Fitting an antibody to a Bacillus DUF2187 protein

This site on the DUF2187 domain-containing protein from Bacillus poses a problem of mixed chemistry. Its strands expose valines and a tyrosine alongside charged residues, while a helical stretch presents amides and a histidine. A binder has to cover the nonpolar surface without leaving polar groups buried and unpaired.

Target sequence: MLDDVVQFCYRKNPSIVLTGYVVSVLENTVIVDISNMQHSLDKDIAIRQVVRHGKYTKVSNEKMKQEEQMCTFSM

Starting antibody Fv: VH: QVQLQQSGPRLVRPSQTLSLTCAISGDSITDLHSGWSWIRQSPSRGLEWLGRTHYILSWDNYYAVSVKSRITVNPDTSRNQFTLQLNSVTPEDTALYYCARWSFRRSAGRSFDYWGQGTLVTVSS VL: QSALTQPASVSGSPGQSITISCTGTSSNIGGSDYVSWYQQHPDKAPKVLLYDVSKRASGVSSRFSGSKSGNTASLTISGLQAEDQADYHCSSLASNKEWVFGGGTKLTVL

This is the structural model for those sequences.
Amino acid sequence: MLDDVVQFCYRKNPSIVLTGYVVSVLENTVIVDISNMQHSLDKDIAIRQVVRHGKYTKVSNEKMKQEEQMCTFSM
Amino acid sequence: QVQLQQSGPRLVRPSQTLSLTCAISGDSITDLHSGWSWIRQSPSRGLEWLGRTHYILSWDNYYAVSVKSRITVNPDTSRNQFTLQLNSVTPEDTALYYCARWSFRRSAGRSFDYWGQGTLVTVSS
Amino acid sequence: QSALTQPASVSGSPGQSITISCTGTSSNIGGSDYVSWYQQHPDKAPKVLLYDVSKRASGVSSRFSGSKSGNTASLTISGLQAEDQADYHCSSLASNKEWVFGGGTKLTVL
């Protein structure tokens, strides 16, 4: 959980897929540090993102998740 | 134990391209929690971060604004090494160049925790 | 010039405590939890001492401590020893997401 690499959809624009490192685990959420995405980010996107449990996917070296599979948005 | 071994020429003429190589042992260049950076040091500017490459699903590169028009950092997975290429150098690029690992681990520190031995590059005619 | 301001030099006697300051802005030190400190002996690469403002790297003596208040980070070395004579550099992740460094501080142990 801590130090896991995770992917998730940006809350304010779900077409944007963010990738980062879990730096805190809370009861209902994780805090993810996305500083690794510096050049890909709008300056207004915060380095620390709060993501609800169930809304992120762990990245592994053996398997990769497709962006479309992860960011199924129903608005 | 992680070790970074640098190589490359120490004298480069103005307008030419500075090229340096950093070979990694004790870690994989594709480790998800490791970023691979170039940092230089000069008396007038101190330490300057130049850029990095790192691998999560794909290679992601980021460069300091001051050099982004001239710099490329290239990974070489087969040799477990990465290179710095800095184009159109001037005497102001004379510096001691380091490669360094940036750790993305909370437990190991978010810092430059392993450094190469340094390569003094002189840009002069 | 350096984005972060450090004194050019500081000095102390064996057994004393000294503090090295690293001052920036709200765009770097003030807004960042990613402040680190590096020790550099002559002709050697920098070695990480502290990360995340105050956490010691593996193998670093508890004589080294760090703190941050407002836009200033501080490295304190207690019980000065001759081997502490070195250059000390601070670093921070800035709001533009670049890593920035201070100009460095030469510590002399008298």

All structures here are modelled, and every effect on binding comes from a computed interface score rather than an experiment. Antibody residues carry the label VH or VL, and unlabelled residues belong to the target. Numbering runs sequentially along each chain and follows no antibody scheme. Each mutant is made from, and compared with, the best design so far, called the reference.

The first mutant changes VH histidine 33 to alanine and VH aspartate 60 to phenylalanine, and it scores far below the starting design. VH His33 originally hydrogen-bonds to the Asp3 backbone and rests against Tyr21, while VH Asp60 hydrogen-bonds to His39. Neither new side chain can form such bonds, which may explain the drop. However, the mutant cannot be placed reliably on the target, and neither change can be blamed alone.

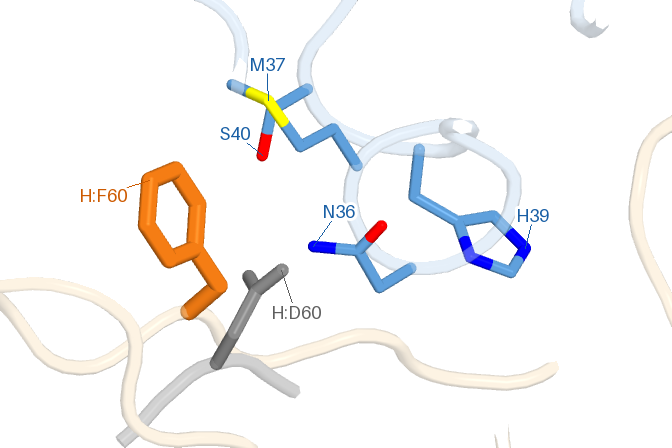
VH aspartate 60 to phenylalanine, with the old side chain gray, the new one orange, and target Asn36, Met37, His39 and Ser40 blue. Each close-up shows one of several predicted models, with close polar atoms joined by dashes; some don't hold up in repeat predictions, and the text doesn't count them.

Changing VH asparagine 61 to leucine leaves the score about the same. The asparagine only grazes His39, and the leucine finds no lasting partner. VL Lys97 loses its backbone hydrogen bond to Gln38 and its contact with Ile47 at no evident cost. The starting design remains the reference.

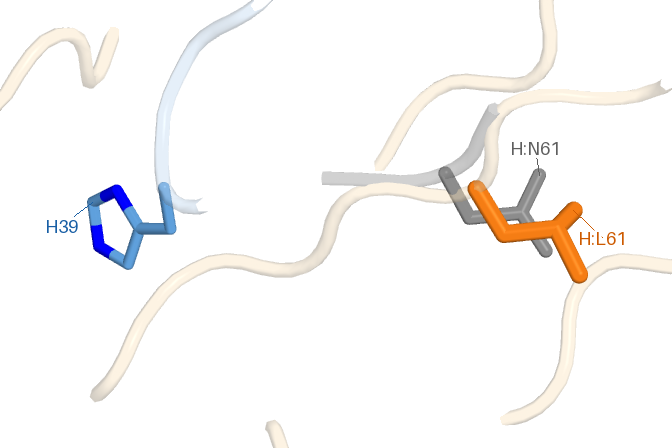
VH asparagine 61 to leucine, shown with target His39.

VH arginine 106 to threonine scores above the reference. In this CDR-H3 position, arginine lies against Leu2 and hydrogen-bonds to Asp3 through its own backbone. Threonine keeps that bond, adds one from its side chain, and fits against Asp3 and Val23. A short residue bearing a hydroxyl and a methyl plausibly suits an acid next to a valine, even though VH Leu32 and VH Arg52 give up some packing. The change is carried forward.

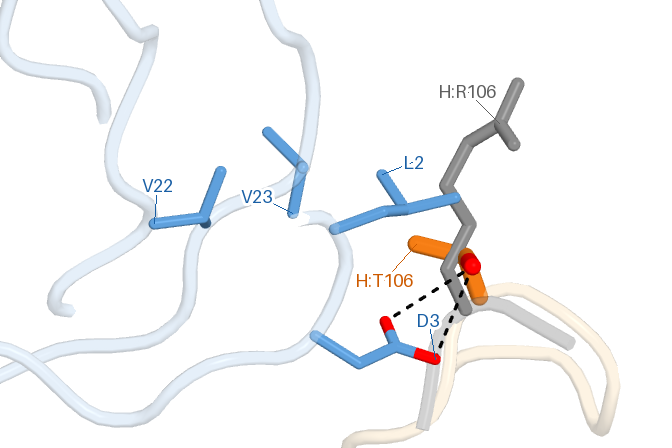
VH arginine 106 to threonine, shown with target Leu2, Asp3, Val22 and Val23.

With VL tyrosine 34 changed to glutamine, the mutant is level with the new reference and is set aside. The tyrosine lies against Asp33 and Arg48 and hydrogen-bonds to both, whereas glutamine bonds to Asp33 and Ser35. This exchange of polar partners, along with shifts elsewhere, appears to be an even trade.

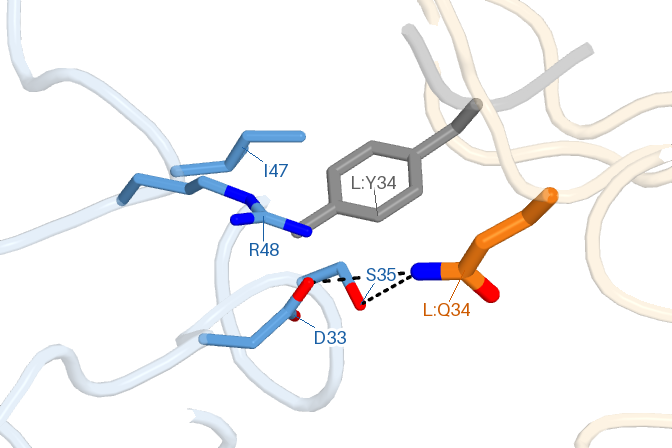
VL tyrosine 34 to glutamine, with target Asp33, Ser35, Ile47 and Arg48.

VH arginine 52 to threonine is inferior by the score. Arginine extends from CDR-H2 to hydrogen-bond with Gln38 and the Asn36 backbone, while threonine, probably too short to reach the helix, makes no stable contact. VH Thr106 also loses packing, and a new salt bridge from VL Asp33 to Arg48 does not make up the difference. The arginine stays.

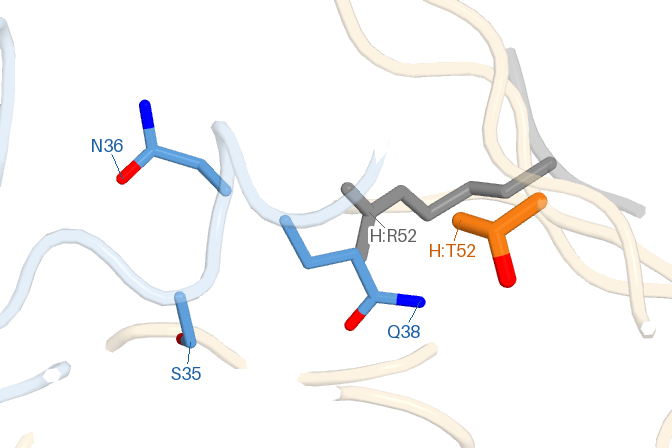
VH arginine 52 to threonine, with target Ser35, Asn36 and Gln38.

The score hardly responds when VL serine 32 is changed to aspartate. Serine has no consistent contact, and aspartate merely brushes Ile47, so the added charge seems to have nothing to pair with. The reference stands.

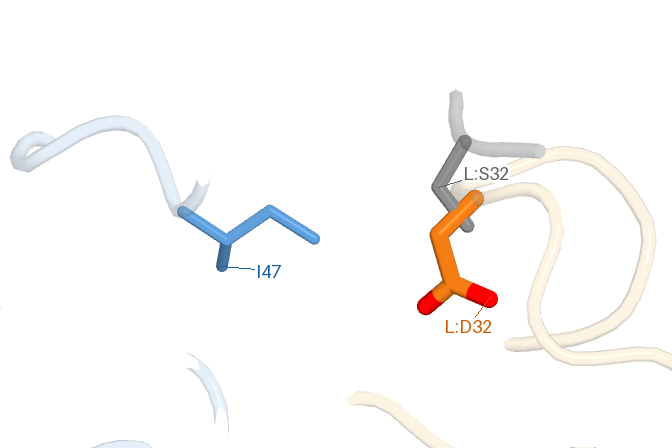
VL serine 32 to aspartate, shown with target Ile47.

Changing VH phenylalanine 104 to isoleucine gives a mutant that scores below the reference. The ring spans Tyr21 and Asn36, linking strand and helix, but isoleucine reaches only Tyr21. Nearby, VH Thr106 stops packing against Asp3 and Val23. A looser fit of CDR-H3 likely outweighs the salt bridge gained between VL Asp33 and Arg48, and phenylalanine is retained.

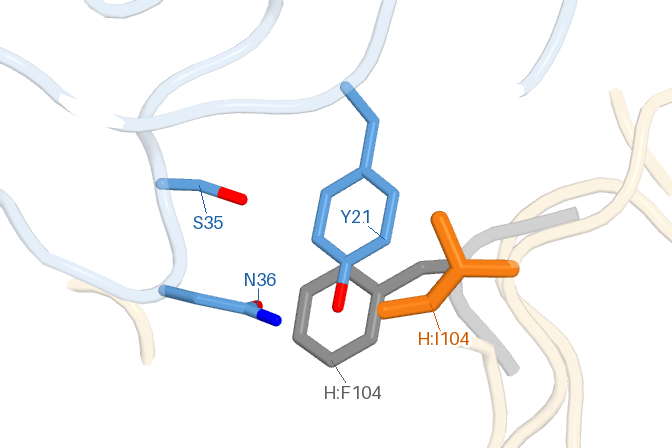
VH phenylalanine 104 to isoleucine, with target Tyr21, Ser35 and Asn36.

Together, VL tyrosine 34 to arginine and VL aspartate 52 to glutamate score on a par with the reference. The arginine forms a salt bridge with target Asp33 but also sits near the positive Arg48, so attraction and repulsion may cancel. Neither acid at VL position 52 engages the target, and neither change is kept.

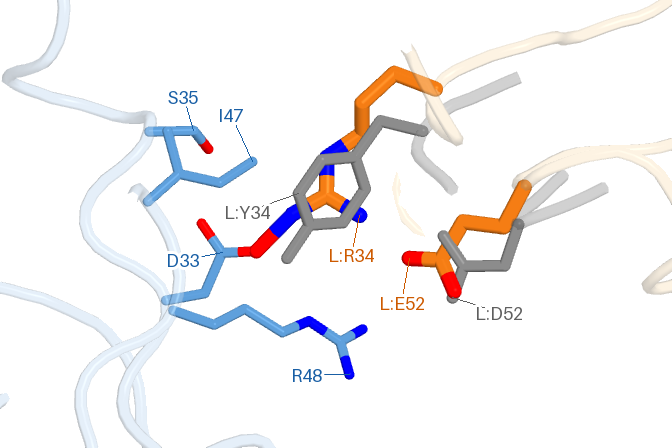
VL tyrosine 34 to arginine and VL aspartate 52 to glutamate, with target Asp33, Ser35, Ile47 and Arg48.

VL leucine 93 to glutamine makes no real difference to the score and is not adopted. Both side chains only skim Ser35, which suggests that the amide has little chance to use its polarity. Some packing by VH Tyr62 and VH Thr106 disappears without a clear penalty.

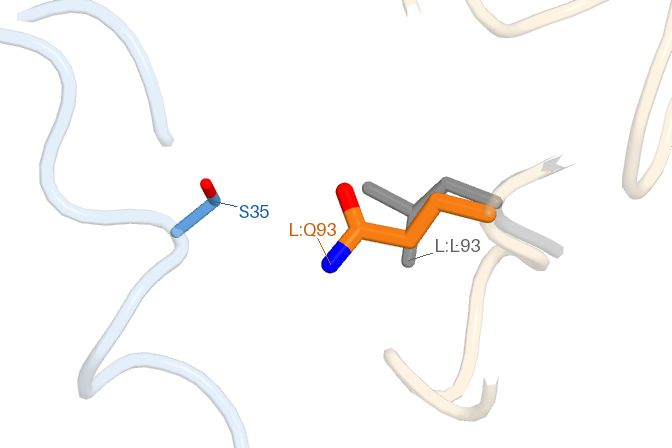
VL leucine 93 to glutamine near target Ser35, with the old binder superimposed on the new pose.

The mutant with VH leucine 57 changed to asparagine roughly ties with the reference, which is kept. Leucine sits against Val59 and Met64, whereas asparagine makes only glancing contacts along that loop. Giving up this hydrophobic contact costs so little that it is probably a minor part of the interface.

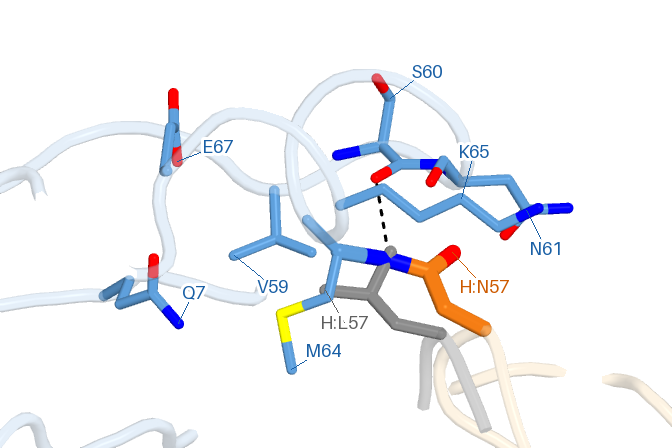
VH leucine 57 to asparagine, with target residues including Val59, Ser60, Asn61 and Met64.

VL lysine 97 to glycine is superior by the score. Lysine lies against Gln38 and Ile47 and bonds to Gln38 through its backbone, while glycine scarcely meets Gln38 and His39. The backbone of VL Ala94, however, now hydrogen-bonds to Gln38. Glycine has no side chain and allows unusual backbone angles, so it may let CDR-L3 settle more comfortably against the helix. This mutant, which also carries VH Thr106, becomes the reference.

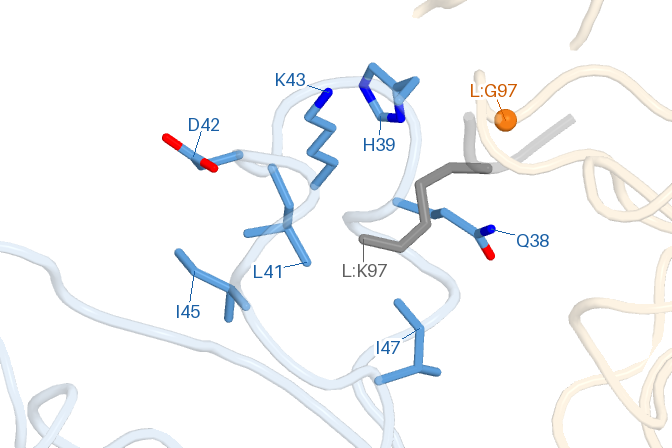
VL lysine 97 to glycine, with target residues including Gln38, His39 and Ile47.

Changing VH leucine 57 to tryptophan has a neutral effect on the score. The larger ring keeps the Val59 contact and trades Met64 for Asn61. Extra bulk apparently buys nothing along this loop, and the leucine stays.

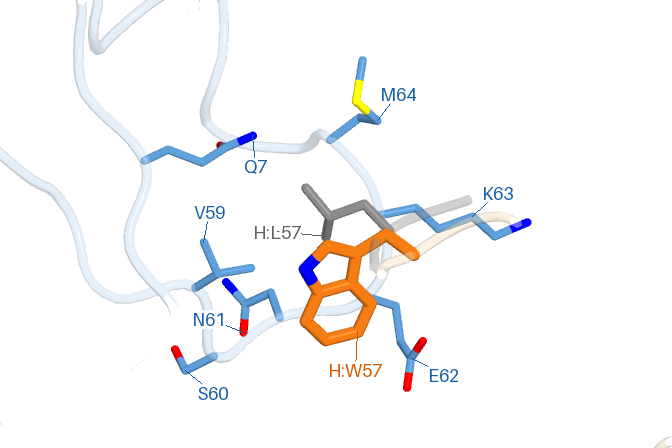
VH leucine 57 to tryptophan, with target residues including Val59, Asn61 and Met64.

VL glycine 97 to asparagine scores below the reference. Asparagine makes more direct contact than glycine, hydrogen-bonding to His39 and the Ser35 backbone and pressing against Gln38 and His39. Yet the bond from the VL Ala94 backbone to Gln38 is lost. Lysine also lacks that bond, so the arrangement of the loop may matter more than this residue's own contacts. Glycine is retained.

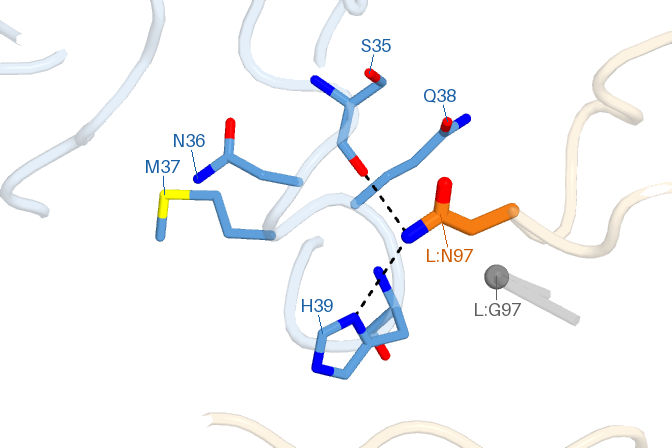
VL glycine 97 to asparagine, with target Ser35 through His39.

A mutant combining VH phenylalanine 104 to leucine with VL asparagine 96 to threonine scores much like the reference and is not carried forward. Leucine, like isoleucine earlier, keeps Tyr21 and loses Asn36, but this time VH Trp102 picks up Asn36 and may compensate. Either residue at VL position 96 only brushes His39. With paired changes and a different reference, this is not a clean comparison of leucine with isoleucine.

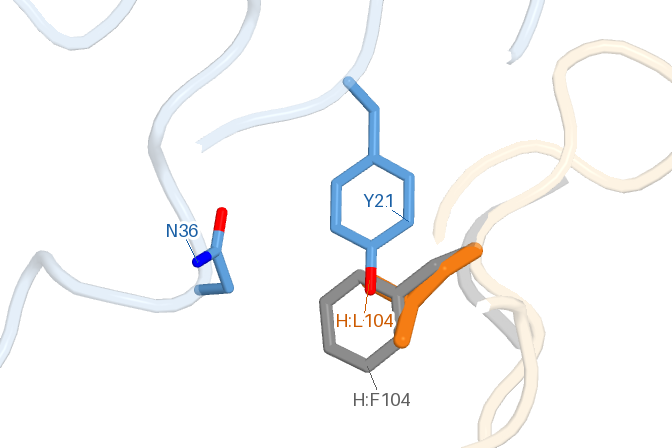
VH phenylalanine 104 to leucine, with target Tyr21 and Asn36.

VH histidine 33 to lysine leaves the score essentially unchanged. Lysine gives up the hydrogen bond to the Asp3 backbone and lies along Asp3 and Tyr21 without forming a salt bridge. Positive charge alone seems to add little here, and the reference holds.

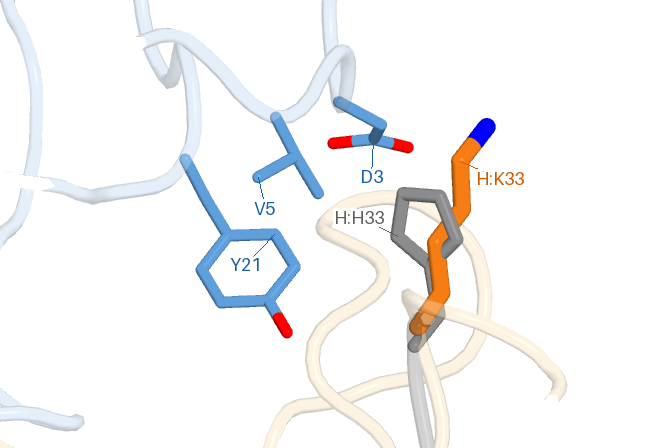
VH histidine 33 to lysine, with target Asp3, Val5 and Tyr21.

Trimming VL tyrosine 34 to alanine also scores about even. The hydrogen bonds to Asp33 and Arg48 vanish, as does the contact with Ser35. VH loses some hold on Tyr21 while gaining packing on Val5, Asp33 and Val59. The contacts do not readily explain so small a response. The tyrosine remains.

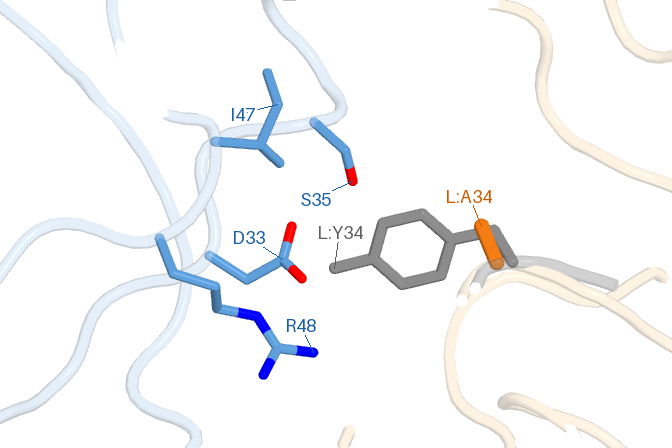
VL tyrosine 34 to alanine, with target Asp33, Ser35, Ile47 and Arg48.

Pairing VH leucine 57 to asparagine with VL glycine 31 to tyrosine produces no clear shift in the score. The asparagine bonds to the Ser60 backbone and touches Met64. The tyrosine, where glycine had no stable contact, bonds to Gln38 and lies against Ile47. These gains may only repay the cost of taking polar groups out of water, and both changes are left behind.

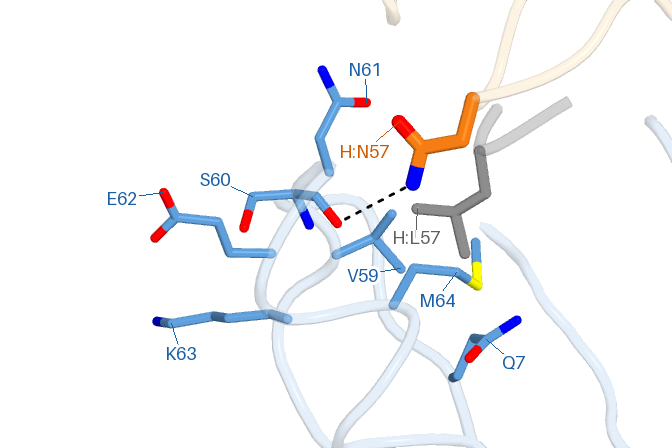
VH leucine 57 to asparagine, with target Gln7 and Val59 through Met64.

With VH histidine 33 changed to arginine and VH leucine 57 to glutamine, the mutant scores above the reference and replaces it. Arginine preserves the hydrogen bond to the Asp3 backbone and the contact with Tyr21, and it adds a salt bridge to Asp4, which lysine did not form. Glutamine loses Met64 but stays against Val59 and hydrogen-bonds to Gln7. Each gains a specific polar partner, but neither is tested alone, so the credit belongs to the pair.

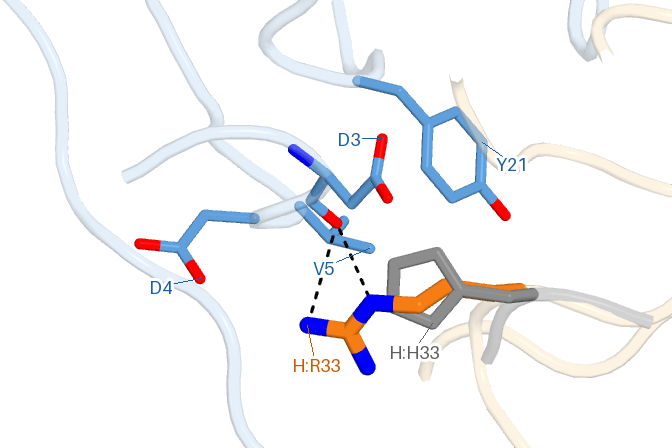
VH histidine 33 to arginine, with target Asp3, Asp4, Val5 and Tyr21.

This last mutant is the best design overall and scores far above the start. It carries VH Arg33, VH Gln57, VH Thr106 and VL Gly97, and its interface is predicted with confidence.

Final sequence: VH: QVQLQQSGPRLVRPSQTLSLTCAISGDSITDLRSGWSWIRQSPSRGLEWLGRTHYIQSWDNYYAVSVKSRITVNPDTSRNQFTLQLNSVTPEDTALYYCARWSFRTSAGRSFDYWGQGTLVTVSS VL: QSALTQPASVSGSPGQSITISCTGTSSNIGGSDYVSWYQQHPDKAPKVLLYDVSKRASGVSSRFSGSKSGNTASLTISGLQAEDQADYHCSSLASNGEWVFGGGTKLTVL

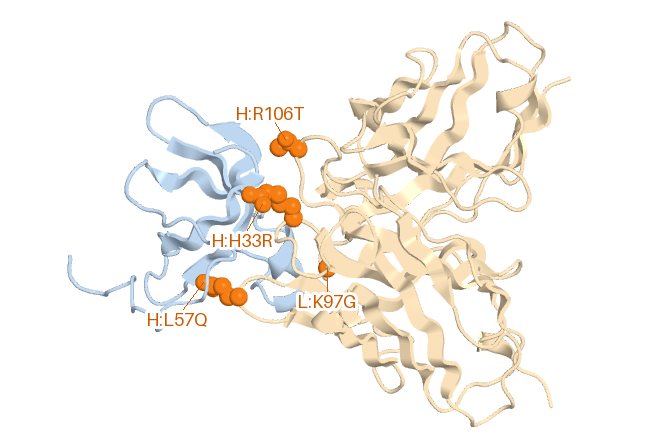
The whole final complex, with the target pale blue, the antibody pale orange, and the side chains that differ from the start as orange spheres.

On the target's strands, the predictions favor nonpolar cover edged with well-placed polar groups. VH Leu32 and VH Ile56 cover Val5, and a large hydrophobic residue at VH 104 meets Tyr21, with phenylalanine also reaching Asn36. VH 106 is served by a small hydrogen-bonding side chain, threonine, facing Asp3 and Val23. Arginine at VH 33 and glutamine at VH 57 are favored as a pair, reaching Asp4 and Gln7.

At the helix, the predictions favor a long hydrogen-bond donor, arginine, at VH 52, and glycine at VL 97, which appears to help the CDR-L3 backbone engage Gln38. VH Asp60 supplies a partner for His39. VL 34 tolerates very different side chains, and peripheral changes offer little. For predicted binding, the things to avoid are shortening VH Arg52, placing isoleucine at VH 104, filling VL 97 with lysine or asparagine, and making VH 33 and VH 60 nonpolar together.